# Side-chain substitutions in a minibinder against MazF

## The target and its site

The target was the mRNA interferase MazF from Actinomycetes, a member of a family of bacterial toxins that cleave RNA.

Target sequence: MRGDVYRLRAPRDAVGHERKGARYAVVVQSDDLNLSTTIVAPTSTSAHPYVFRPEVTVRGEPTRLMLDQLRAVDVEKAIGERVGRLSPAEMVEVNRLLRAVLDIL

The site had two parts. Target loops supplied His48, Tyr50, Val51, Phe52, Arg53 and Asp68, and a helical stretch supplied Glu93, Arg96, Leu97, Arg99, Ala100 and Val101.

Starting binder sequence: SISKAEIKKGMRETARQIKKLLADPNAKFSAKNKRAAYQLLEAAAREGDSGDDVPDEDDGGGYLSPDIRLEMLIMNYLTYKALLKSS

The predicted pose of the binder on its target:
């Protein structure tokens, strides 16, 4: 669901090593678009504090939502457990920043 | 929510960081990003957003290649500018 926070399944290399990547992502695709893929924004606690990386709280800890790194992911392969949901106030700022980043009204 | 004054402050700070990065004699930049950065700074100077009066602050991107840092700073400035347009 849009605004929900999920754990991302990390892909593994040919020898089973977990590749580095974002642990969590927020779904930003419309709930009316129920497809085999979804568009997510990953989080990172070490991300630089650029304006397009707003701070959000995930599992009680501050992190940064990287709105410059939107990606389409396979839901069955990449989306793990739901670990939370962004607050209404956080979603207002995320939507404002998405409009700015994507040049939408 | 971020105020118009905070957006303008962010633009000036980002412009100053871009100038500092471009002044690094050891940094190499792509022609496209360098051109975009200079065009950005020229427009910023015309509109009073040069950041000449802003203290130097590190943008925290020192581990990135200089060209990727420049791209991120350009995006940061332009994102602030887009927010200003909608404020």
């Amino acid at each position: 669901m849009r605004g929900d926070v999920y754990r991302l399944r990390a892909p593994r290399d040919a020898v089973g090593h977990e590749r580095k990547g974002a642990r969590y992502a927020v779904v930003v695709q419309s709930d009316d678009l129920n497809l085999s893929t979804t568009i997510v924004a990953p989080t990172s606690t070490s991300a630089h504090p650029y304006v397009f990386r707003p701070e959000v709280t995930v599992r009680g800890e501050p992190t940064r939502l990287m709105l410059d790194q939107l990606r389409a992911v396979d839901v069955e392969k990449a989306i793990g457990e739901r670990v939370g949901r962004l607050s209404p106030a956080e979603m207002v700022e995320v939507n404002r920043l998405l409009r700015a980043v994507l040049d939408i009204l | 929510s971020i105020s118009k004054a905070e957006i303008k402050k962010g633009m000036r700070e980002t412009a100053r960081q871009i100038k500092k990065l471009l002044a690094d004699p050891n940094a190499k930049f792509s022609a496209k990003n360098k051109r975009a950065a200079y065009q950005l700074l020229e427009a910023a100077a015309r509109e009073g957003d040069s950041g000449d009066d802003v203290p130097d602050e590190d943008d925290g991107g020192g581990y990135l290649s200089p060209d990727i840092r420049l791209e991120m700073l350009i995006m940061n400035y332009l994102t602030y500018k887009a927010l200003l347009k909608s404020s």

This 87-residue minibinder laid its third helix across both parts, while one of its loops reached target His48 and its N-terminus met target Arg96. Each trial made one or two substitutions in the best binder so far, called the reference, and was judged against it. All structures and outcomes were predicted by computation, and none was tested in the laboratory.

## The third helix and the preceding loop

In trial 1, with glutamate in place of Asp59 and alanine in place of Leu83, the binder was predicted to bind far less tightly. Leu83 had rested against target Arg96, Leu97 and Ala100, whereas Asp59, in the loop, had only grazed target His48, Pro49 and Tyr50. The variant could not be placed reliably on the target. Loss of the leucine's nonpolar bulk seemed the likelier cause, although the two substitutions were not separated.

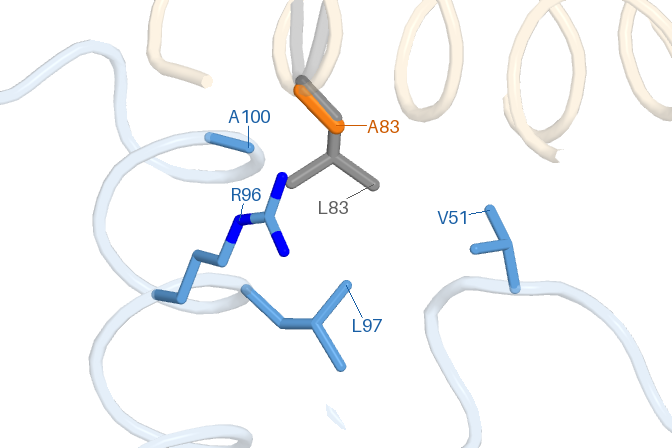
Alanine (orange) in place of Leu83 (gray), laid onto the reference pose, with target Val51, Arg96, Leu97 and Ala100 in blue. Only one of the repeated predictions is pictured each time, with dashes for its possible hydrogen bonds; the description keeps to bonds found in a majority of the models.

With leucine in place of Asn76, the trial 2 binder was expected to underperform the reference by a wide margin. From the third helix, Asn76 had lain against target Tyr50 and hydrogen-bonded to the backbone of target Val51. No dependable bound structure emerged for the variant. Leucine is similar in size but has no polar group, so it probably left that backbone without a partner.

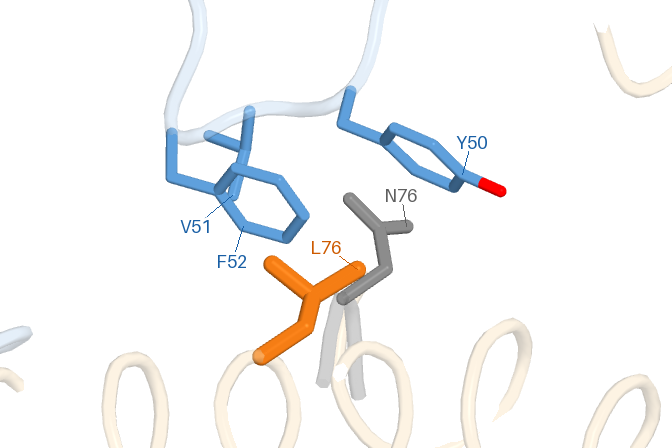
Leucine in place of Asn76, beside target Tyr50, Val51 and Phe52.

The trial 3 variant, with glutamate in place of Met75, was modelled as a far worse binder than the reference. Met75, on the same helix, had packed against target Phe52 and Asp68; the variant had no well-defined pose. A carboxylate there would plausibly be repelled by the aspartate and be costly to bury against the aromatic ring.

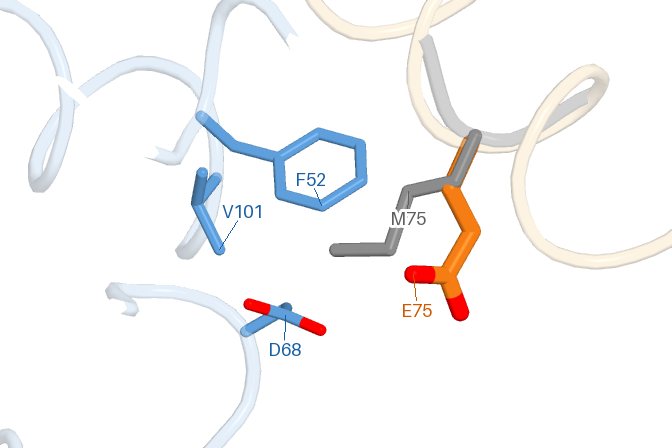
Glutamate in place of Met75, laid onto the reference pose, with target Phe52, Asp68 and Val101.

In trial 4, with aspartate in place of Tyr63 and leucine in place of Met72, the binder was predicted to bind more tightly. In the loop, Asp63 kept the tyrosine's hydrogen bond to target His48 but not its packing. On the helix, Met72 had contacted target Tyr50, and Leu72 reached both Tyr50 and Phe52. The branched leucine may have fitted this aromatic pair better, but neither substitution was tried alone. Both were carried forward into the new reference.

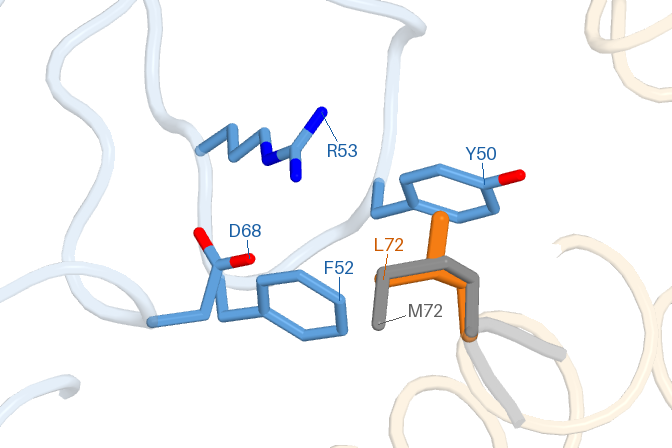
Leucine in place of Met72, with target Tyr50, Phe52, Arg53 and Asp68.

With isoleucine in place of both Leu72 and Asn76, the trial 5 binder was computed to fall far short of the reference. The old pair had covered target Tyr50 and Phe52 and bonded to the Val51 backbone, whereas the variant's position was uncertain. Isoleucine's side chain cannot make that bond, and its branching close to the backbone suits a helix less well than leucine's shape. Either effect could have contributed.

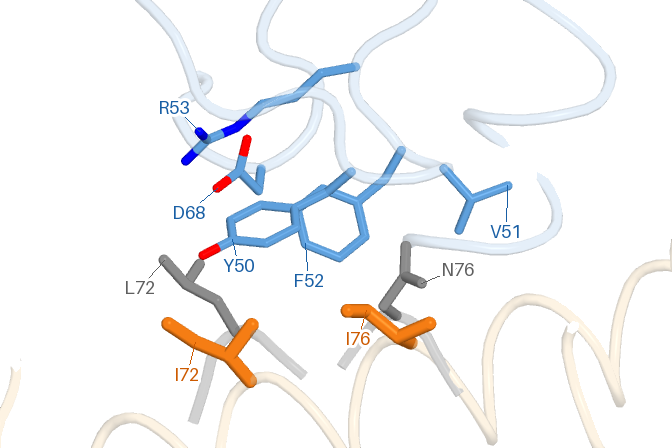
Isoleucine in place of Leu72 and Asn76, with target Tyr50, Val51, Phe52, Arg53 and Asp68.

## Facing the target helix

The trial 6 variant, with tyrosine in place of Asp49 and methionine in place of Ser86, was predicted to be a better binder than the reference. Binder position 49, in a loop, made no lasting target contact before or after. Ser86 had made none either, but Met86, at the end of the third helix, lay against target Arg96, Arg99 and Ala100. Its flexible nonpolar chain probably covered the alanine and the hydrocarbon stems of the arginines, although an indirect effect of Tyr49 could not be excluded. Both substitutions entered the reference.

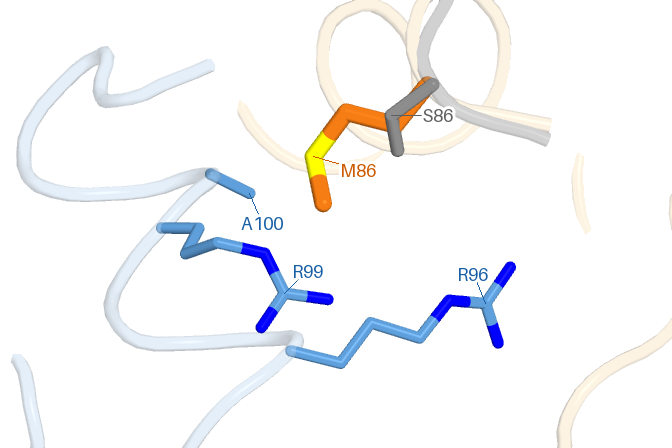
Methionine in place of Ser86, with target Arg96, Arg99 and Ala100.

In trial 7, with asparagine in place of Ile7 and valine in place of Leu83, modelled binding was much weaker. Position 7, in the binder's first helix, only brushed target Arg96 with either residue. Val83 scarcely reached target Arg96, Leu97 and Ala100, against which the leucine had packed. Valine was probably too short, though a polar asparagine might also have disturbed the binder's own fold.

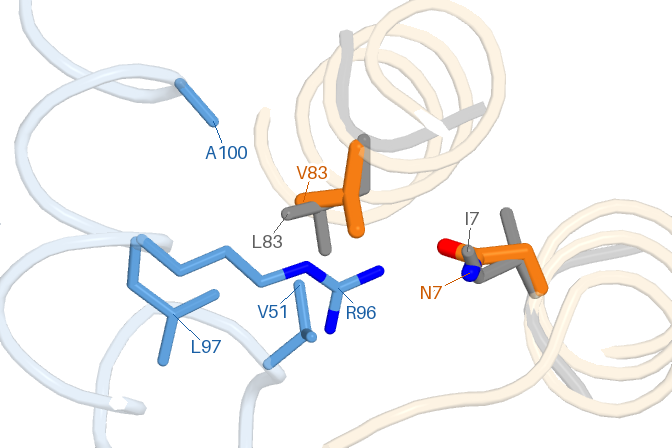
Valine in place of Leu83 and asparagine in place of Ile7, with target Val51, Arg96, Leu97 and Ala100.

With leucine in place of Ala82, the trial 8 binder was predicted to underperform the reference greatly. Both residues sat against target Ala100, so the added bulk found no new partner, and binder Met86 lost its packing against target Arg96. The small alanine may have allowed the two helices to approach more closely.

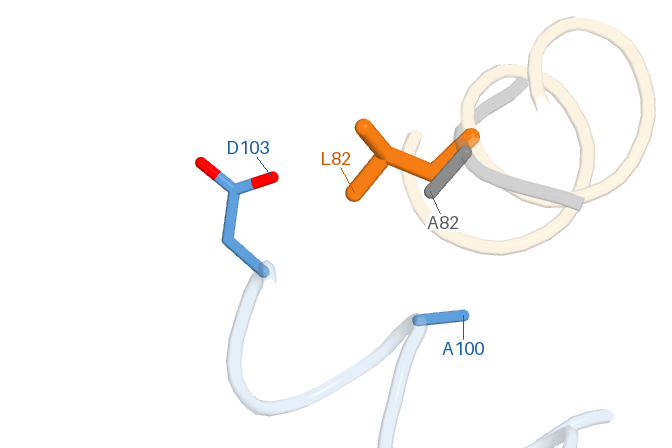
Leucine in place of Ala82, with target Ala100 and Asp103.

## Around target Tyr50

The trial 9 variant, with histidine in place of Leu72 and glutamine in place of Ser87, was computed to be a worse binder than the reference. His72 kept contact with target Tyr50 but not Phe52, while the binder's last residue still only grazed target Arg96. At target His48, the binder lost the Asp63 hydrogen bond and packing by Leu64, and gained a backbone hydrogen bond from Asp59. The more polar histidine may have suited the aromatic pair poorly, but its effect was not isolated.

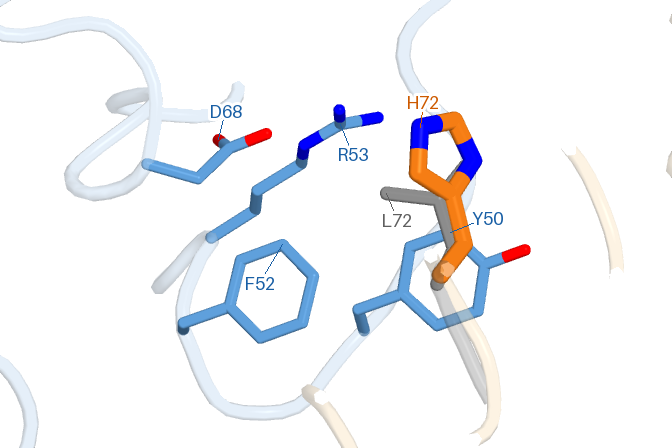
Histidine in place of Leu72, with target Tyr50, Phe52, Arg53 and Asp68.

In trial 10, with leucine in place of Asn76, now in the updated reference, the binder was again predicted to bind far less tightly. Asn76 had still engaged target Tyr50 and the Val51 backbone, and without it no credible pose was found. The substitutions adopted since trial 2 evidently did not compensate.

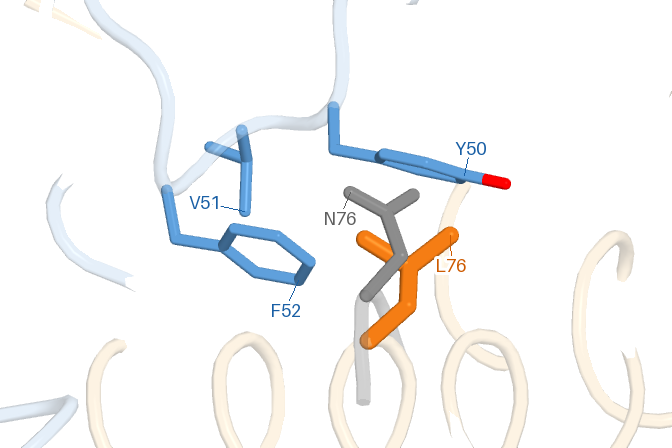
Leucine in place of Asn76, with target Tyr50, Val51 and Phe52.

With methionine in place of Asn76 and glutamine in place of Met86, the trial 11 binder was expected to trail far behind the reference. Met76 packed against target Tyr50 and Val51 but lacked the backbone hydrogen bond. Gln86 only skimmed target Arg96, Arg99 and Ala100, where methionine had packed, and nearby Ile104. Either loss could have mattered, and the result fitted the inference that nonpolar contact did not replace the asparagine's bond.

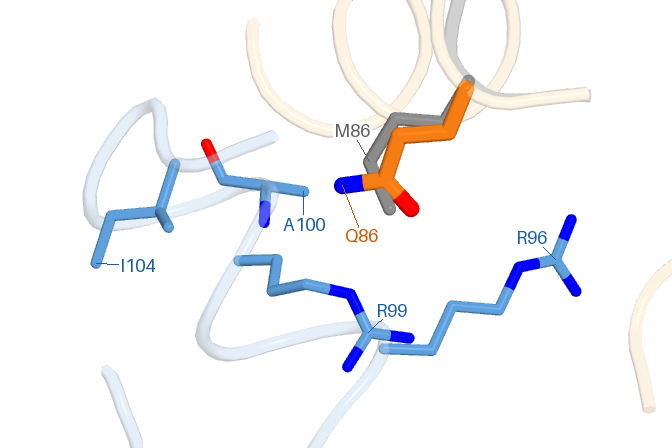
Glutamine in place of Met86, with target Arg96, Arg99, Ala100 and Ile104.

## The binder's C-terminal end and loop

The trial 12 variant, with glutamine in place of Leu83, was modelled as a worse binder than the reference. Close packing on target Arg96, Leu97 and Ala100 gave way to glancing contacts with these residues, Val51 and Glu93. Binder Met86 also lost its packing against target Arg96, while binder Asp59 gained a hydrogen bond to target Tyr50. This single substitution showed that Leu83 itself mattered, probably because a polar amide matched the largely nonpolar patch poorly.

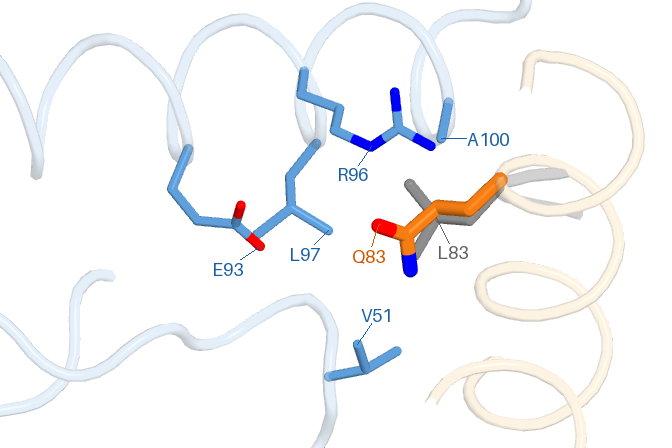
Glutamine in place of Leu83, with target Val51, Glu93, Arg96, Leu97 and Ala100.

In trial 13, with tyrosine in place of Ser87, the binder was predicted to bind about as tightly as before. Like the serine, the terminal tyrosine hardly touched target Arg96, which suggested that its ring added little buried surface. A new hydrogen bond from binder Asp59 to target Tyr50 brought no evident benefit, and the reference was kept.

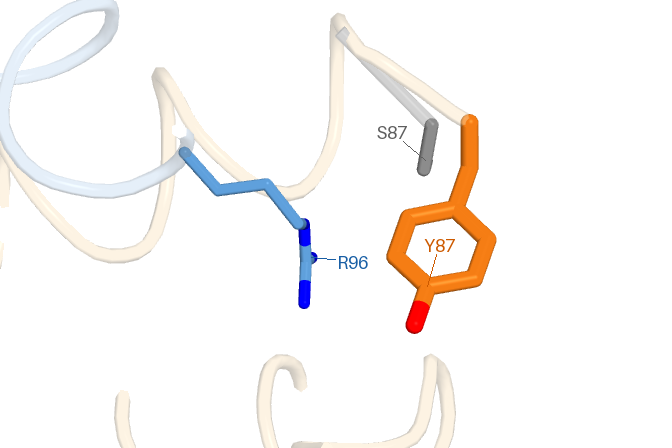
Tyrosine in place of Ser87, with target Arg96.

With glutamine in place of Gly61 and phenylalanine in place of Ala82, the trial 14 binder was computed to underperform the reference. Phe82 kept the contact with target Ala100 and added Asp103 and Leu105, and Gln61 packed against target His48, which the glycine had only brushed. However, His48 lost its hydrogen bonds with binder Gly60 and Asp63 and its packing with Leu64, gaining a backbone bond from Asp59. The rearranged loop contacts, bulk at position 82, or both may have outweighed the additions.

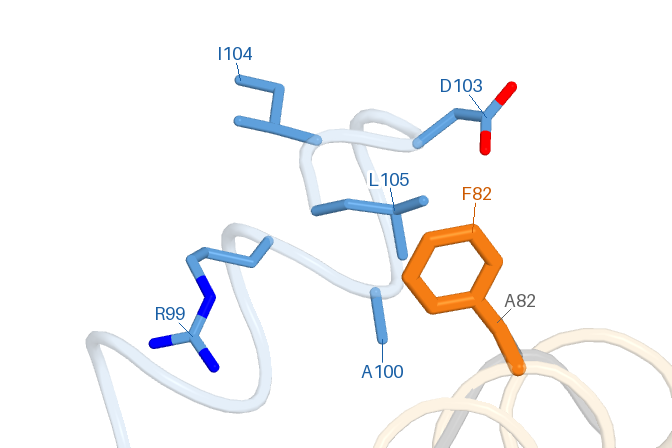
Phenylalanine in place of Ala82, with target Arg99, Ala100, Asp103, Ile104 and Leu105.

The trial 15 variant, with leucine in place of Asp59 and tyrosine in place of Ser87, was predicted to be neither a better nor a worse binder than the reference. Asp59 had grazed target Pro49, and Leu59 made similarly faint contacts with target His48, Pro49 and Tyr50. Tyr87 this time settled against target Arg96, but binder Gly60 lost its backbone hydrogen bond to His48. These changes may have been minor or may have cancelled, and neither substitution was retained.

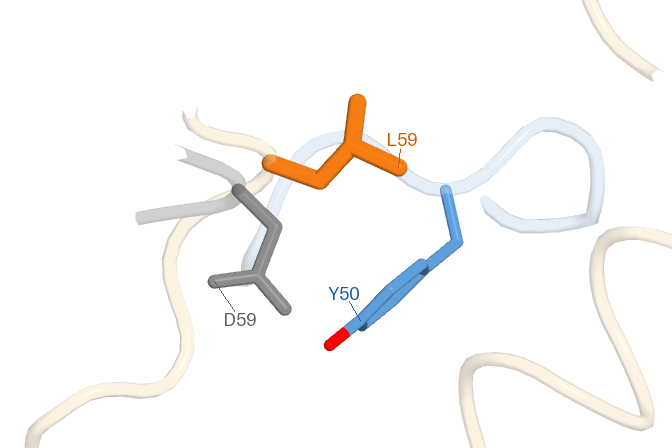
Leucine in place of Asp59, with target Tyr50.

## The central helix face and the binder's N-terminus

In trial 16, with valine in place of Met75 and tryptophan in place of Leu83, the binder was expected to bind far less tightly. Val75 kept contact with target Phe52 but not Asp68. Trp83 lay against target Val51 and Leu97, giving up the leucine's packing on Arg96 and Ala100. One side chain was plausibly too short and the other too bulky, though their shares of the loss were unknown.

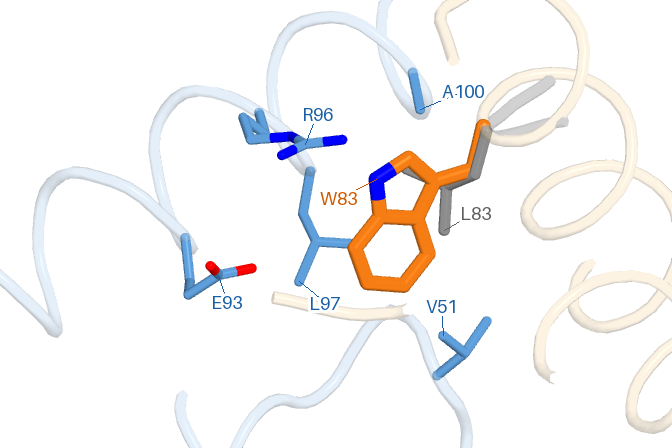
Tryptophan in place of Leu83, with target Val51, Glu93, Arg96, Leu97 and Ala100.

With tyrosine in place of Thr79 and valine in place of Tyr80, the trial 17 binder was predicted to fall far below the reference. Thr79 had sat against target Val51 and Phe52, and Tyr80 against Val51. The variant yielded no trustworthy complex. A large ring at position 79 may have crowded the interface, and the smaller valine may have left target Val51 less covered.

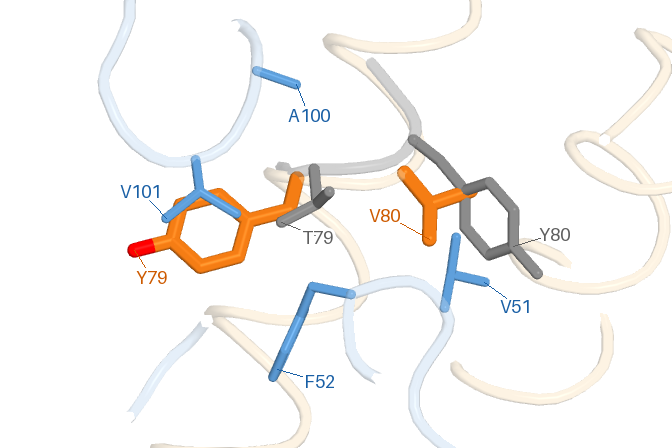
Tyrosine in place of Thr79 and valine in place of Tyr80, with target Val51, Phe52, Ala100 and Val101.

The trial 18 variant, with leucine in place of Ile2, was modelled as a better binder than the reference. Either residue, in the binder's N-terminal loop, hydrogen-bonded through its backbone to target Arg96, so the contacts did not explain the gain. The substitution was kept.

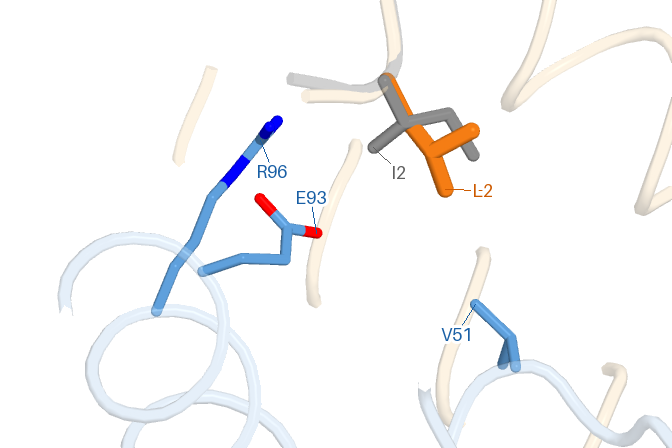
Leucine in place of Ile2, with target Val51, Glu93 and Arg96.

## The whole interface

The trial 18 variant was the best design overall, with a confidently modelled interface and far better predicted binding than the start. It carried leucine in place of Ile2, tyrosine in place of Asp49, aspartate in place of Tyr63, leucine in place of Met72 and methionine in place of Ser86.

Final binder sequence: SLSKAEIKKGMRETARQIKKLLADPNAKFSAKNKRAAYQLLEAAAREGYSGDDVPDEDDGGGDLSPDIRLELLIMNYLTYKALLKMS

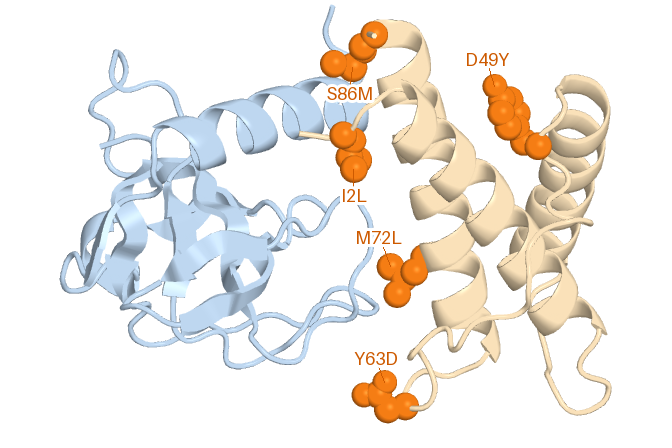
The final complex, with the target in pale blue, the binder in pale orange and the side chains that differ from the start as orange spheres.

The predictions favored a binder helix that combined closely fitted, mostly nonpolar packing with a hydrogen bond from Asn76 to the backbone of target Val51. Against the target's Tyr50 to Phe52 loop, the preferred binder residues were Leu72, Met75, a compact Thr79 and an aromatic Tyr80. Against the target helix, they were a small Ala82, a medium-sized nonpolar Leu83 and a long, flexible Met86. At the edges, the favored design had leucine at position 2 and kept hydrogen bonds to target His48 and Arg96, while binder positions 59 and 87 tolerated some change.

Single substitutions argued most directly against a nonpolar residue at binder position 76, a negative charge at 75, added bulk at 82 and a polar residue at 83. Paired substitutions suggested, less certainly, avoiding polar residues at 72 and 86, a large ring at 79, shorter side chains at 75 and 80, and anything smaller or much larger than leucine at 83.